# Nanobody substitutions against a Chloroflexota amino acid transporter

The surface this nanobody covers combines an exposed loop with neighbouring helical segments, mixing hydrophobic side chains, polar ones and accessible backbone groups. It belongs to a Chloroflexota protein annotated as an amino acid transporter, and the sequence shown may be just one domain. Every structure and every effect on binding described here is predicted by computation rather than measured.

Target sequence: MTFPYTHWKPLALDEAAQLFRDAPFAWGVAGGYAVEQFLGAPIREHDDIDIVVFREDQRKVQGWLSGWQLFAADPPGTLRPWSSSEWLPFGIHDIWGHRAGADAWELQLMLLEADGDEWFSRRDARVRGLRKELLVRYGDLPCIRIDVQLMYKARGNRPKDQIDFQASLPLLTPEARAWLRQALRYEHPAGHPWLAALK

Starting nanobody (VHH): QVQLQESGGGLVQPGGSLRLSCAASGFTSSKLVIYWVRQAPEKGLEWVSTIMYDLSYIYYKDSVKGRFTVSRDNAKNTLYLQMNSLKPEDAAQYYCATLLRTQGRRNYRGQGTQVTVSS

Backbone model:
Amino acid sequence: MTFPYTHWKPLALDEAAQLFRDAPFAWGVAGGYAVEQFLGAPIREHDDIDIVVFREDQRKVQGWLSGWQLFAADPPGTLRPWSSSEWLPFGIHDIWGHRAGADAWELQLMLLEADGDEWFSRRDARVRGLRKELLVRYGDLPCIRIDVQLMYKARGNRPKDQIDFQASLPLLTPEARAWLRQALRYEHPAGHPWLAALK
Amino acid sequence: QVQLQESGGGLVQPGGSLRLSCAASGFTSSKLVIYWVRQAPEKGLEWVSTIMYDLSYIYYKDSVKGRFTVSRDNAKNTLYLQMNSLKPEDAAQYYCATLLRTQGRRNYRGQGTQVTVSS
Repeated sequence: MTFPYTHWKPLALDEAAQLFRDAPFAWGVAGGYAVEQFLGAPIREHDDIDIVVFREDQRKVQGWLSGWQLFAADPPGTLRPWSSSEWLPFGIHDIWGHRAGADAWELQLMLLEADGDEWFSRRDARVRGLRKELLVRYGDLPCIRIDVQLMYKARGNRPKDQIDFQASLPLLTPEARAWLRQALRYEHPAGHPWLAALK
Repeated sequence: QVQLQESGGGLVQPGGSLRLSCAASGFTSSKLVIYWVRQAPEKGLEWVSTIMYDLSYIYYKDSVKGRFTVSRDNAKNTLYLQMNSLKPEDAAQYYCATLLRTQGRRNYRGQGTQVTVSS
């Protein structure tokens, strides 16, 4: 059963963390909650919960979430059931899910791309890094590294993305600022408003 | 030293109004990200509103939009939270806070001010 795409009752952050605790694959919190963990402060509300996993682990993810109904965004802008026997190829990377019997969408998964020991951006493969450095722990909670998370937010033009960037900027290390600046140069060859702030 | 002091709480009837103040010292508040959070008994902190330091971005929790307004008086280095049409669910200890990285990376927040809405 599918729901309207706007009908969400997302897992709380602690519920999502508990769901993936002890999972036999790399995973992390992404999106606004990843920024909140980096900041150590709740500076805005969050409308969804985003978890990242690597594409190569998708069978393990299916087994781990066997009590869930999972849907792939394919084609983009639509959702279709994702069978436990199906391998999702490149180009399909956004998965929505809910527990059996739920009446709303509860979880979003995003598939990360990797090439051996490196992850890379789907948008521009020159943006890449070591897989083992992609996730940062805040306590027991693995999250997307702040510079990478801000790179993802730079692709949109939403007010909440600007809030997240402005709040994060004074706390970025020189290394994170340099990395983000270069990632934005690659992904936005015509320029990006955040580049002036990253000098 | 950076300090924040909340004031202006009190007892109000449903539908009433209060204005909370957040007095800042040790820095100019217009250069910071300032946010309001609240905590009801035996509950976690709940975000209420955020002001970005260029005043281009003021963001509110959905349940308070249209009822709460954040403003500042730079001469007094003070932020305000004007709360109108108060509801019983708004009752909480209210804190203003800022993101500063100082000795050992701390978020500064005051002692809070109590808002009570009698129904």

Numbering runs sequentially along each chain, with no antibody scheme applied. At the start, binder Tyr35, Trp47, Thr50 and Lys61 meet the target loop from Ala41 to Glu45. Binder Val33, Met52, Tyr57 and Tyr59 face the helix carrying target Gln162, Ile163, Gln166 and Ala167, while CDR3 reaches target Leu39, Gly40 and Leu171. Each trial is compared with the working design, meaning the best variant up to that point.

## Trial 1: p.Thr50Trp

In CDR2, p.Thr50Trp is expected to reduce affinity greatly. Binder Thr50 hydrogen-bonds to the backbone of target Ile43, whereas the tryptophan variant cannot be placed reliably on the target. Losing the hydroxyl and forcing a large ring into a small space are both plausible causes. Thr50 stays.

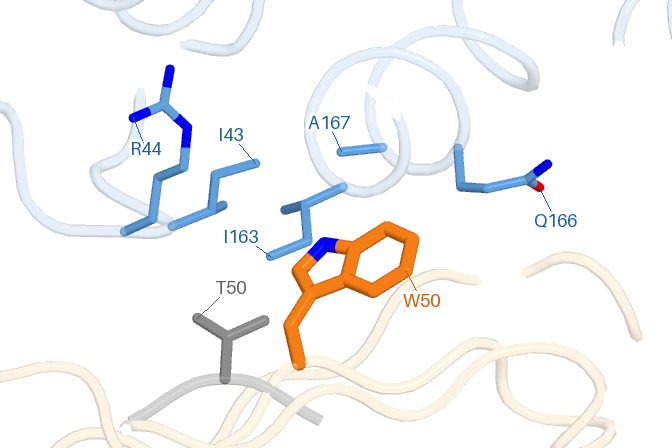
Binder p.Thr50Trp, with the old side chain gray, the new one orange, and target Ile43, Arg44, Ile163, Gln166 and Ala167 blue. Throughout, dashed lines are the polar contacts of just the one model drawn; the description keeps to bonds found in a majority of the models.

## Trial 2: p.Tyr57Arg

Predicted binding is weaker with p.Tyr57Arg, also in CDR2. The tyrosine rests against target Gln162, but arginine yields no dependable model of the complex. A flexible, charged side chain may be a poor replacement for the ring's packing surface, and the substitution is dropped.

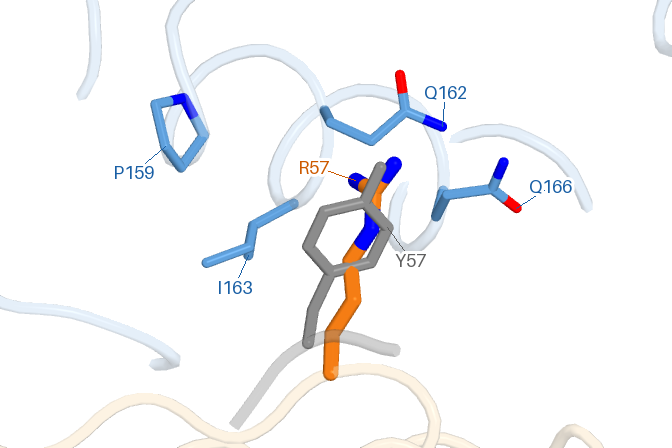
The p.Tyr57Arg variant laid onto the earlier pose, beside target Pro159, Gln162, Ile163 and Gln166.

## Trial 3: p.Asn107Gly

The CDR3 substitution p.Asn107Gly leaves predicted binding about the same. The asparagine's hydrogen bond to the backbone of target Gly40 disappears, and glycine makes no lasting contact in its place. That bond therefore seems to contribute little, perhaps because water can satisfy the same groups. The working design keeps Asn107.

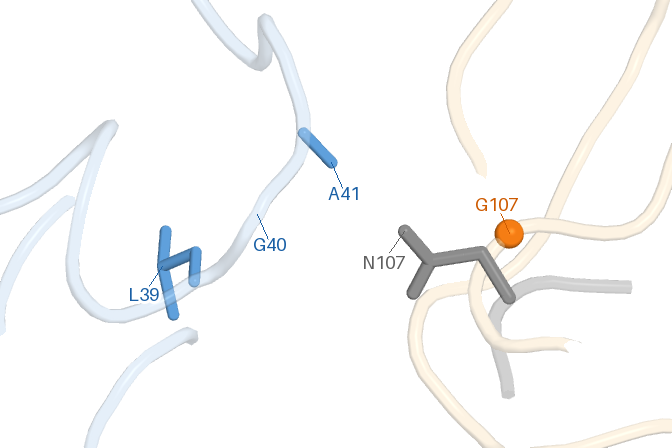
Binder p.Asn107Gly near target Leu39, Gly40 and Ala41.

## Trial 4: p.Tyr59Phe

With p.Tyr59Phe in CDR2, predicted binding is much stronger. Tyrosine lies against target Arg44 and Ile163, while phenylalanine keeps Ile163 and exchanges Arg44 for Pro159 and Lys160. Elsewhere, binder Leu100 picks up target Pro170, and binder Arg101 loses its packing against target Leu171.

The only chemical difference is a hydroxyl. Removing it probably lets the ring settle against proline, isoleucine and the hydrocarbon part of lysine without the cost of burying a polar group. This variant becomes the working design.

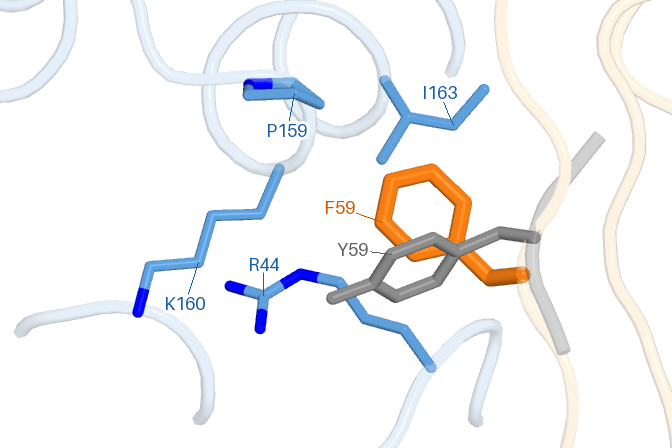
Binder p.Tyr59Phe among target Arg44, Pro159, Lys160 and Ile163.

## Trial 5: p.Met52Gln

A large loss of affinity is expected from p.Met52Gln. This CDR2 methionine leans on target Ile163 and Gln166, and with glutamine the binding geometry becomes uncertain. The side chains are similar in length, so the likelier problem is a polar amide where the helix favors a nonpolar partner. Met52 is retained.

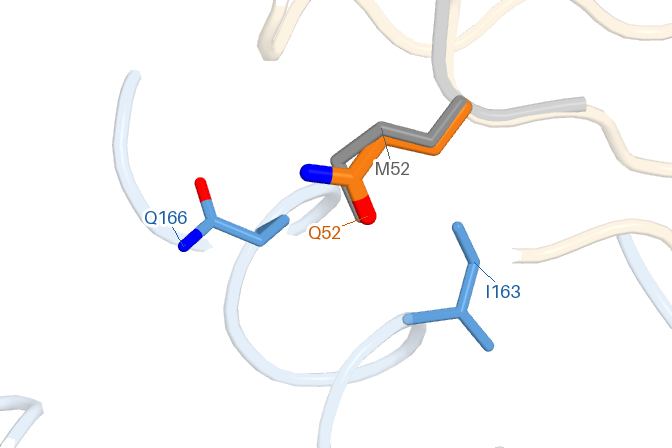
The p.Met52Gln variant superimposed on the earlier pose, with target Ile163 and Gln166.

## Trial 6: p.Phe59Arg

Predicted binding becomes much weaker with p.Phe59Arg. The nanobody adopts a different pose, in which arginine touches target Ile163 and hydrogen-bonds to the backbone of target Ile43. The ring's contacts with target Pro159 and Lys160 are gone, and the new bond apparently cannot compensate. Phe59 stays.

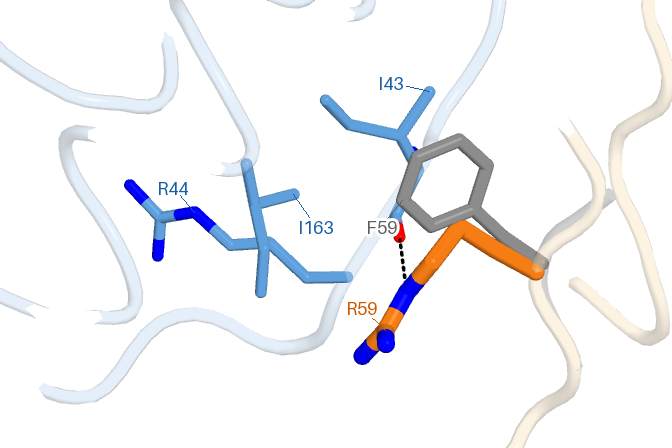
Binder p.Phe59Arg with target Ile43, Arg44 and Ile163, the old binder laid onto the new pose.

## Trial 7: p.Tyr57Leu

The substitution p.Tyr57Leu is expected to enhance affinity. In the working design, binder Tyr57 now touches target Pro159 as well as Gln162. Leucine preserves both and also reaches target Ile163. Its branched, nonpolar side chain probably fits this part of the helix more closely than a flat ring, adding to the patch that binder Phe59 covers. Leu57 is carried forward.

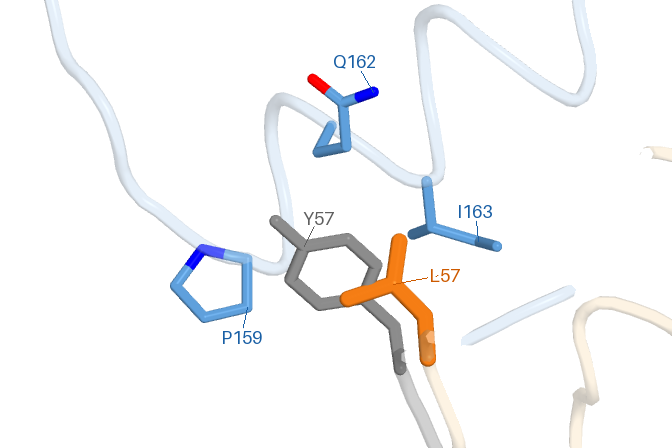
Binder p.Tyr57Leu against target Pro159, Gln162 and Ile163.

## Trial 8: p.Phe59Tyr

Restoring the hydroxyl through p.Phe59Tyr makes predicted binding much weaker. Tyrosine holds on to target Ile163 but gives up Pro159 and Lys160, and binder Val33 loses target Gln166. This mirrors trial 4 and suggests that the hydroxyl remains unwelcome with leucine at binder position 57. The working design is unchanged.

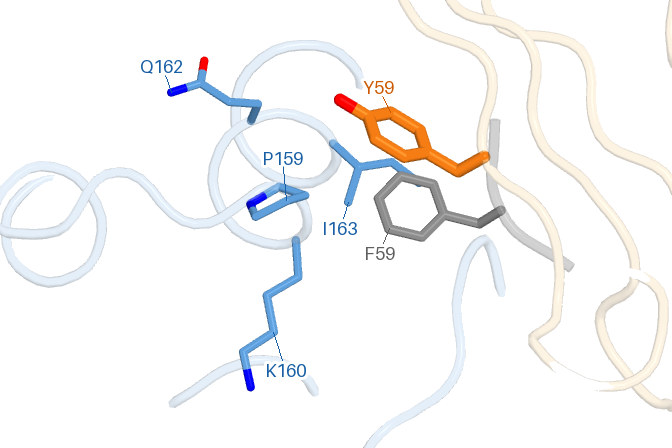
Binder p.Phe59Tyr beside target Pro159, Lys160, Gln162 and Ile163.

## Trial 9: p.Phe59Arg

Tried alongside binder Leu57, p.Phe59Arg is expected to reduce affinity. The pose changes again, with arginine lying against target Ile43 and Ile163 and bonding to the Ile43 backbone. It no longer covers target Pro159 and Lys160 as phenylalanine does, which likely accounts for the loss. Arginine is not kept.

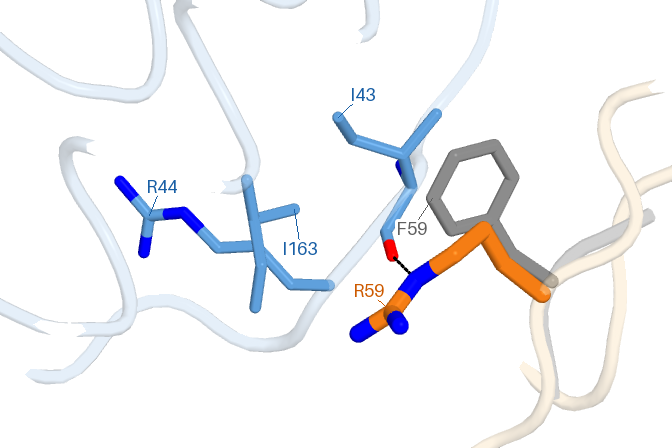
Binder p.Phe59Arg near target Ile43, Arg44 and Ile163, with the old binder aligned to the new pose.

## Trial 10: p.Gly104Leu

Predicted affinity is essentially unchanged by p.Gly104Leu in CDR3. Neither residue makes a persistent target contact, although the pose shifts. Binder Tyr35 trades target Ile43 for Pro42, binder Thr50 gains a hydrogen bond to that proline's backbone, and binder Met52 reaches target Ala167. Meanwhile, binder Val33 loses target Gln166 and Ala167. These changes may roughly cancel, and Gly104 remains.

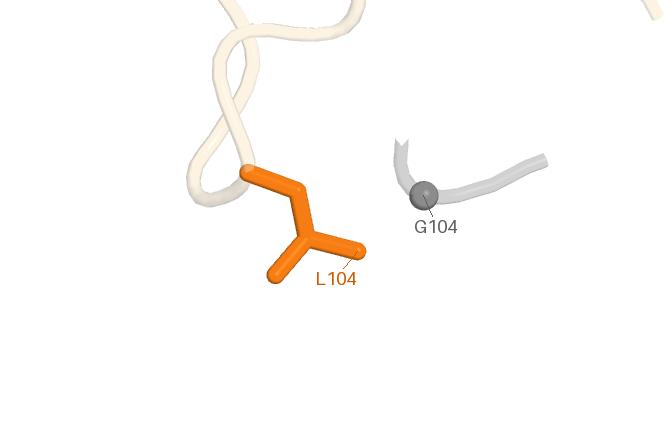
Binder p.Gly104Leu, with the old binder laid onto the new pose and no target residue close enough to draw.

## Trial 11: p.Lys31Tyr

In CDR1, p.Lys31Tyr weakens predicted binding. Lysine only grazes target Gln166, and tyrosine finds no stable partner. Binder Leu32, Val33 and Tyr35 gain contacts with target Pro170, Ile43 and Pro42, respectively. However, binder Val33 loses target Gln166, binder Trp47 loses target Pro42, and the backbone of binder Asp62 stops bonding to target Glu45. These scattered changes offer no clear explanation. Lys31 stays.

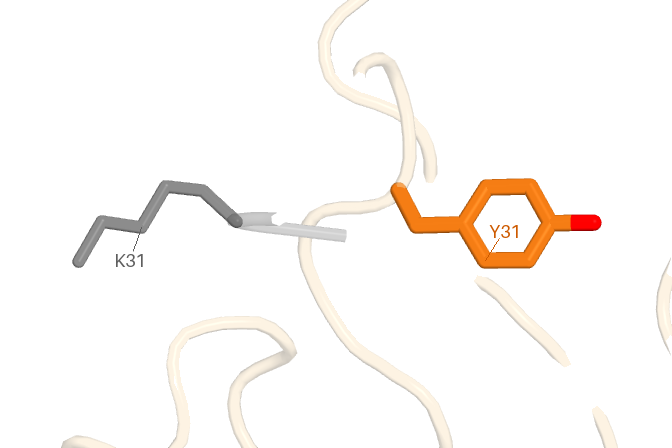
Binder p.Lys31Tyr, with the old binder aligned to the new pose and no target residue near enough to show.

## Trial 12: p.Thr102Leu

In CDR3, p.Thr102Leu strengthens predicted binding. Neither threonine nor leucine consistently touches the target, so the effect appears indirect. Binder Leu99 gains target Ala41 and Leu171 while leaving Ala167, and binder Arg101 forms a hydrogen bond to the backbone of target Leu171. The bond from binder Asn107 to target Gly40 is lost, but trial 3 suggests it is dispensable.

Leucine may favor a CDR3 conformation that presents its neighbours better. It joins Leu57 and Phe59 in the working design.

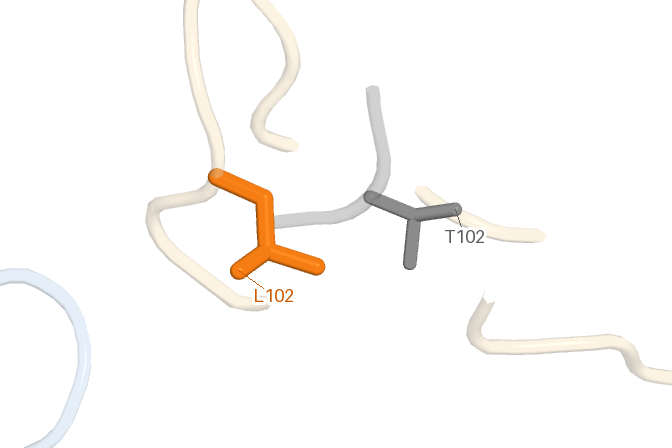
Binder p.Thr102Leu, with the old binder overlaid on the new pose and no target residue within drawing range.

## Trial 13: p.Leu57Phe

Affinity is expected to fall sharply with p.Leu57Phe. Phenylalanine keeps target Pro159 and Gln162 but misses Ile163, just as tyrosine does at this position. Hydrophobicity alone thus seems insufficient, and leucine's shape probably matters. The working design keeps Leu57.

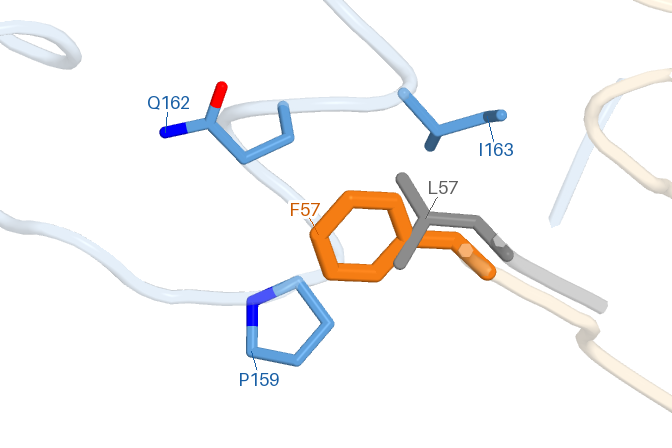
Binder p.Leu57Phe next to target Pro159, Gln162 and Ile163.

## Trial 14: p.Phe59Tyr

With binder Leu102 in place, p.Phe59Tyr again gives much weaker predicted binding. The ring loses target Pro159 and Lys160, retaining only Ile163. Binder Val33 also parts from target Ile163 and Gln166, and binder Trp47 from target Pro42, although binder Asn107 regains its bond to the target Gly40 backbone. Accommodating the hydroxyl appears to disturb packing well beyond its own site. Phe59 is retained.

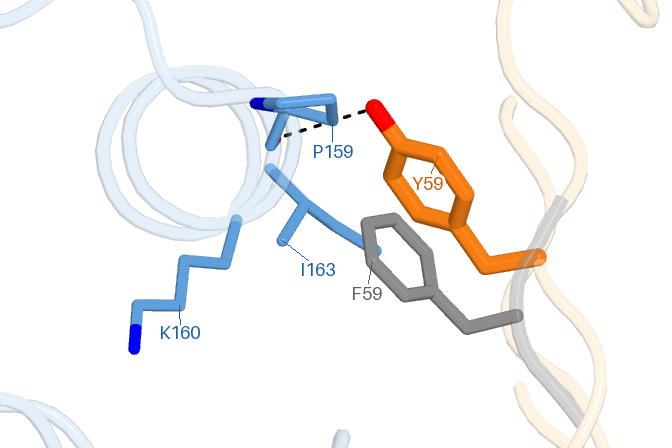
Binder p.Phe59Tyr with target Pro159, Lys160 and Ile163.

## Trial 15: p.Phe59Arg

On the same working design, p.Phe59Arg is expected to reduce affinity greatly. In an altered pose, arginine bonds to the target Ile43 backbone and touches Ile43 and Ile163, abandoning Pro159 and Lys160. The recurrence of this pattern suggests a local mismatch that the other substitutions cannot rescue. It is not carried forward.

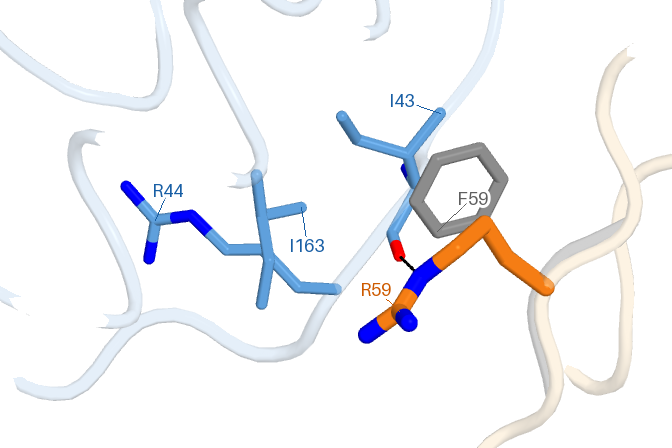
Binder p.Phe59Arg beside target Ile43, Arg44 and Ile163, with the old binder superimposed on the new pose.

## Trial 16: p.Phe59Val

Predicted binding is weaker after p.Phe59Val. Valine contacts target Ile163 but neither Pro159 nor Lys160. Binder Val33 also loses target Ile163, and binder Leu99 loses target Leu171. Valine is suitably nonpolar but probably too short to span the patch, so Phe59 stays.

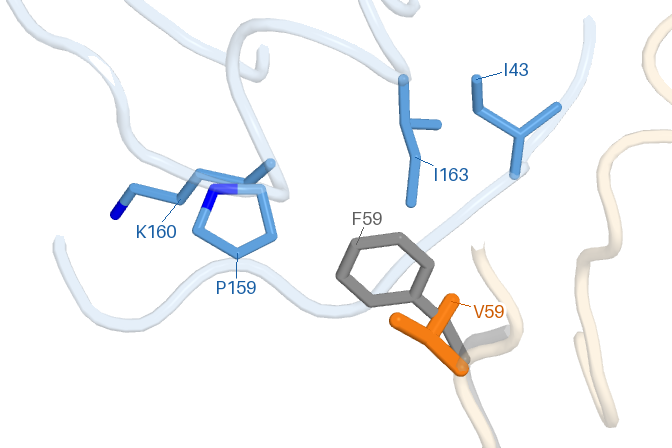
Binder p.Phe59Val among target Ile43, Pro159, Lys160 and Ile163.

## Trial 17: p.Leu57Met

The substitution p.Leu57Met makes predicted binding much weaker. Methionine keeps target Gln162 but exchanges Pro159 and Ile163 for Gln166. In addition, binder Val33 loses target Ile163 and Gln166, and binder Leu99 loses target Ala41. The longer, unbranched chain seems to stray from the hydrophobic spot that leucine fills. Leu57 remains.

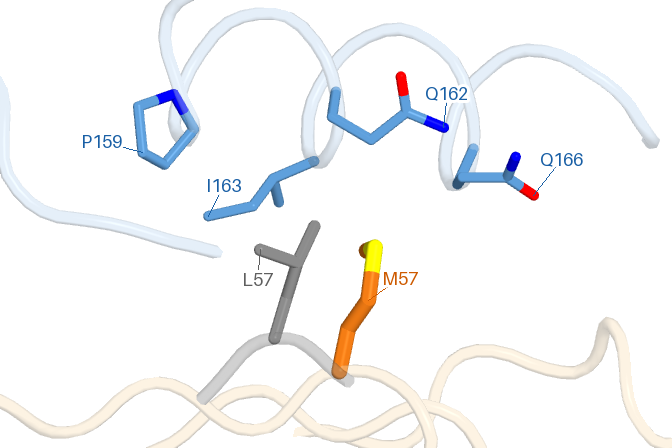
Binder p.Leu57Met near target Pro159, Gln162, Ile163 and Gln166.

## The resulting design: p.Tyr57Leu + p.Tyr59Phe + p.Thr102Leu

The best design overall is the one from trial 12, carrying p.Tyr57Leu + p.Tyr59Phe + p.Thr102Leu. Its predicted binding is much stronger than that of the starting nanobody, and its interface is modelled with confidence.

Final sequence: QVQLQESGGGLVQPGGSLRLSCAASGFTSSKLVIYWVRQAPEKGLEWVSTIMYDLSLIFYKDSVKGRFTVSRDNAKNTLYLQMNSLKPEDAAQYYCATLLRLQGRRNYRGQGTQVTVSS

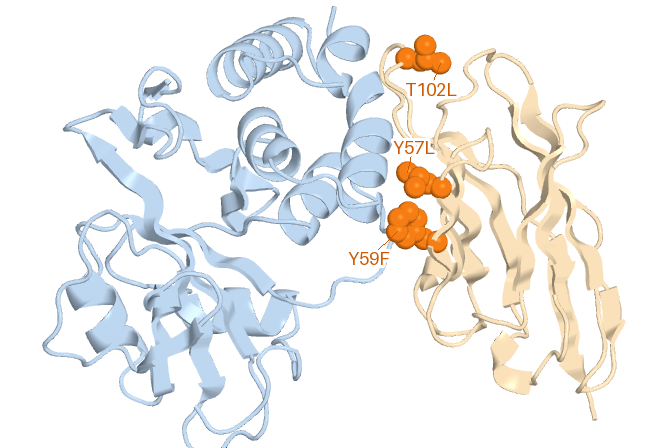
The whole final complex, with the target pale blue, the binder pale orange, and the side chains from p.Tyr57Leu + p.Tyr59Phe + p.Thr102Leu as orange spheres.

## What this target wants from a binder

The predictions favor closely fitted, nonpolar CDR2 side chains around target Pro159 and Ile163. Binder position 59 does best with phenylalanine, which also reaches target Lys160, while tyrosine, arginine and valine all fall short. Position 57 prefers branched leucine to either aromatic ring tried or to methionine, and arginine fares poorly there too. Position 52, against target Gln166, favors methionine over glutamine.

Along the target loop, the models keep binder Trp47 and the small Thr50 hydrogen-bonded to the backbone of target Ile43, with binder Tyr35 packed alongside and binder Lys61 in a salt bridge with target Glu45. Of these, only Thr50 is tested. In CDR3, binder Leu99, Leu100, Arg101 and Arg106 cover the region around target Leu39, Pro170 and Leu171, and leucine at binder position 102 appears to help indirectly.

The predictions argue against tryptophan's bulk at binder position 50, tyrosine at 31, and added polarity or charge at 52, 57 and 59. They also discourage trading the packing on target Pro159 and Lys160 for a backbone hydrogen bond.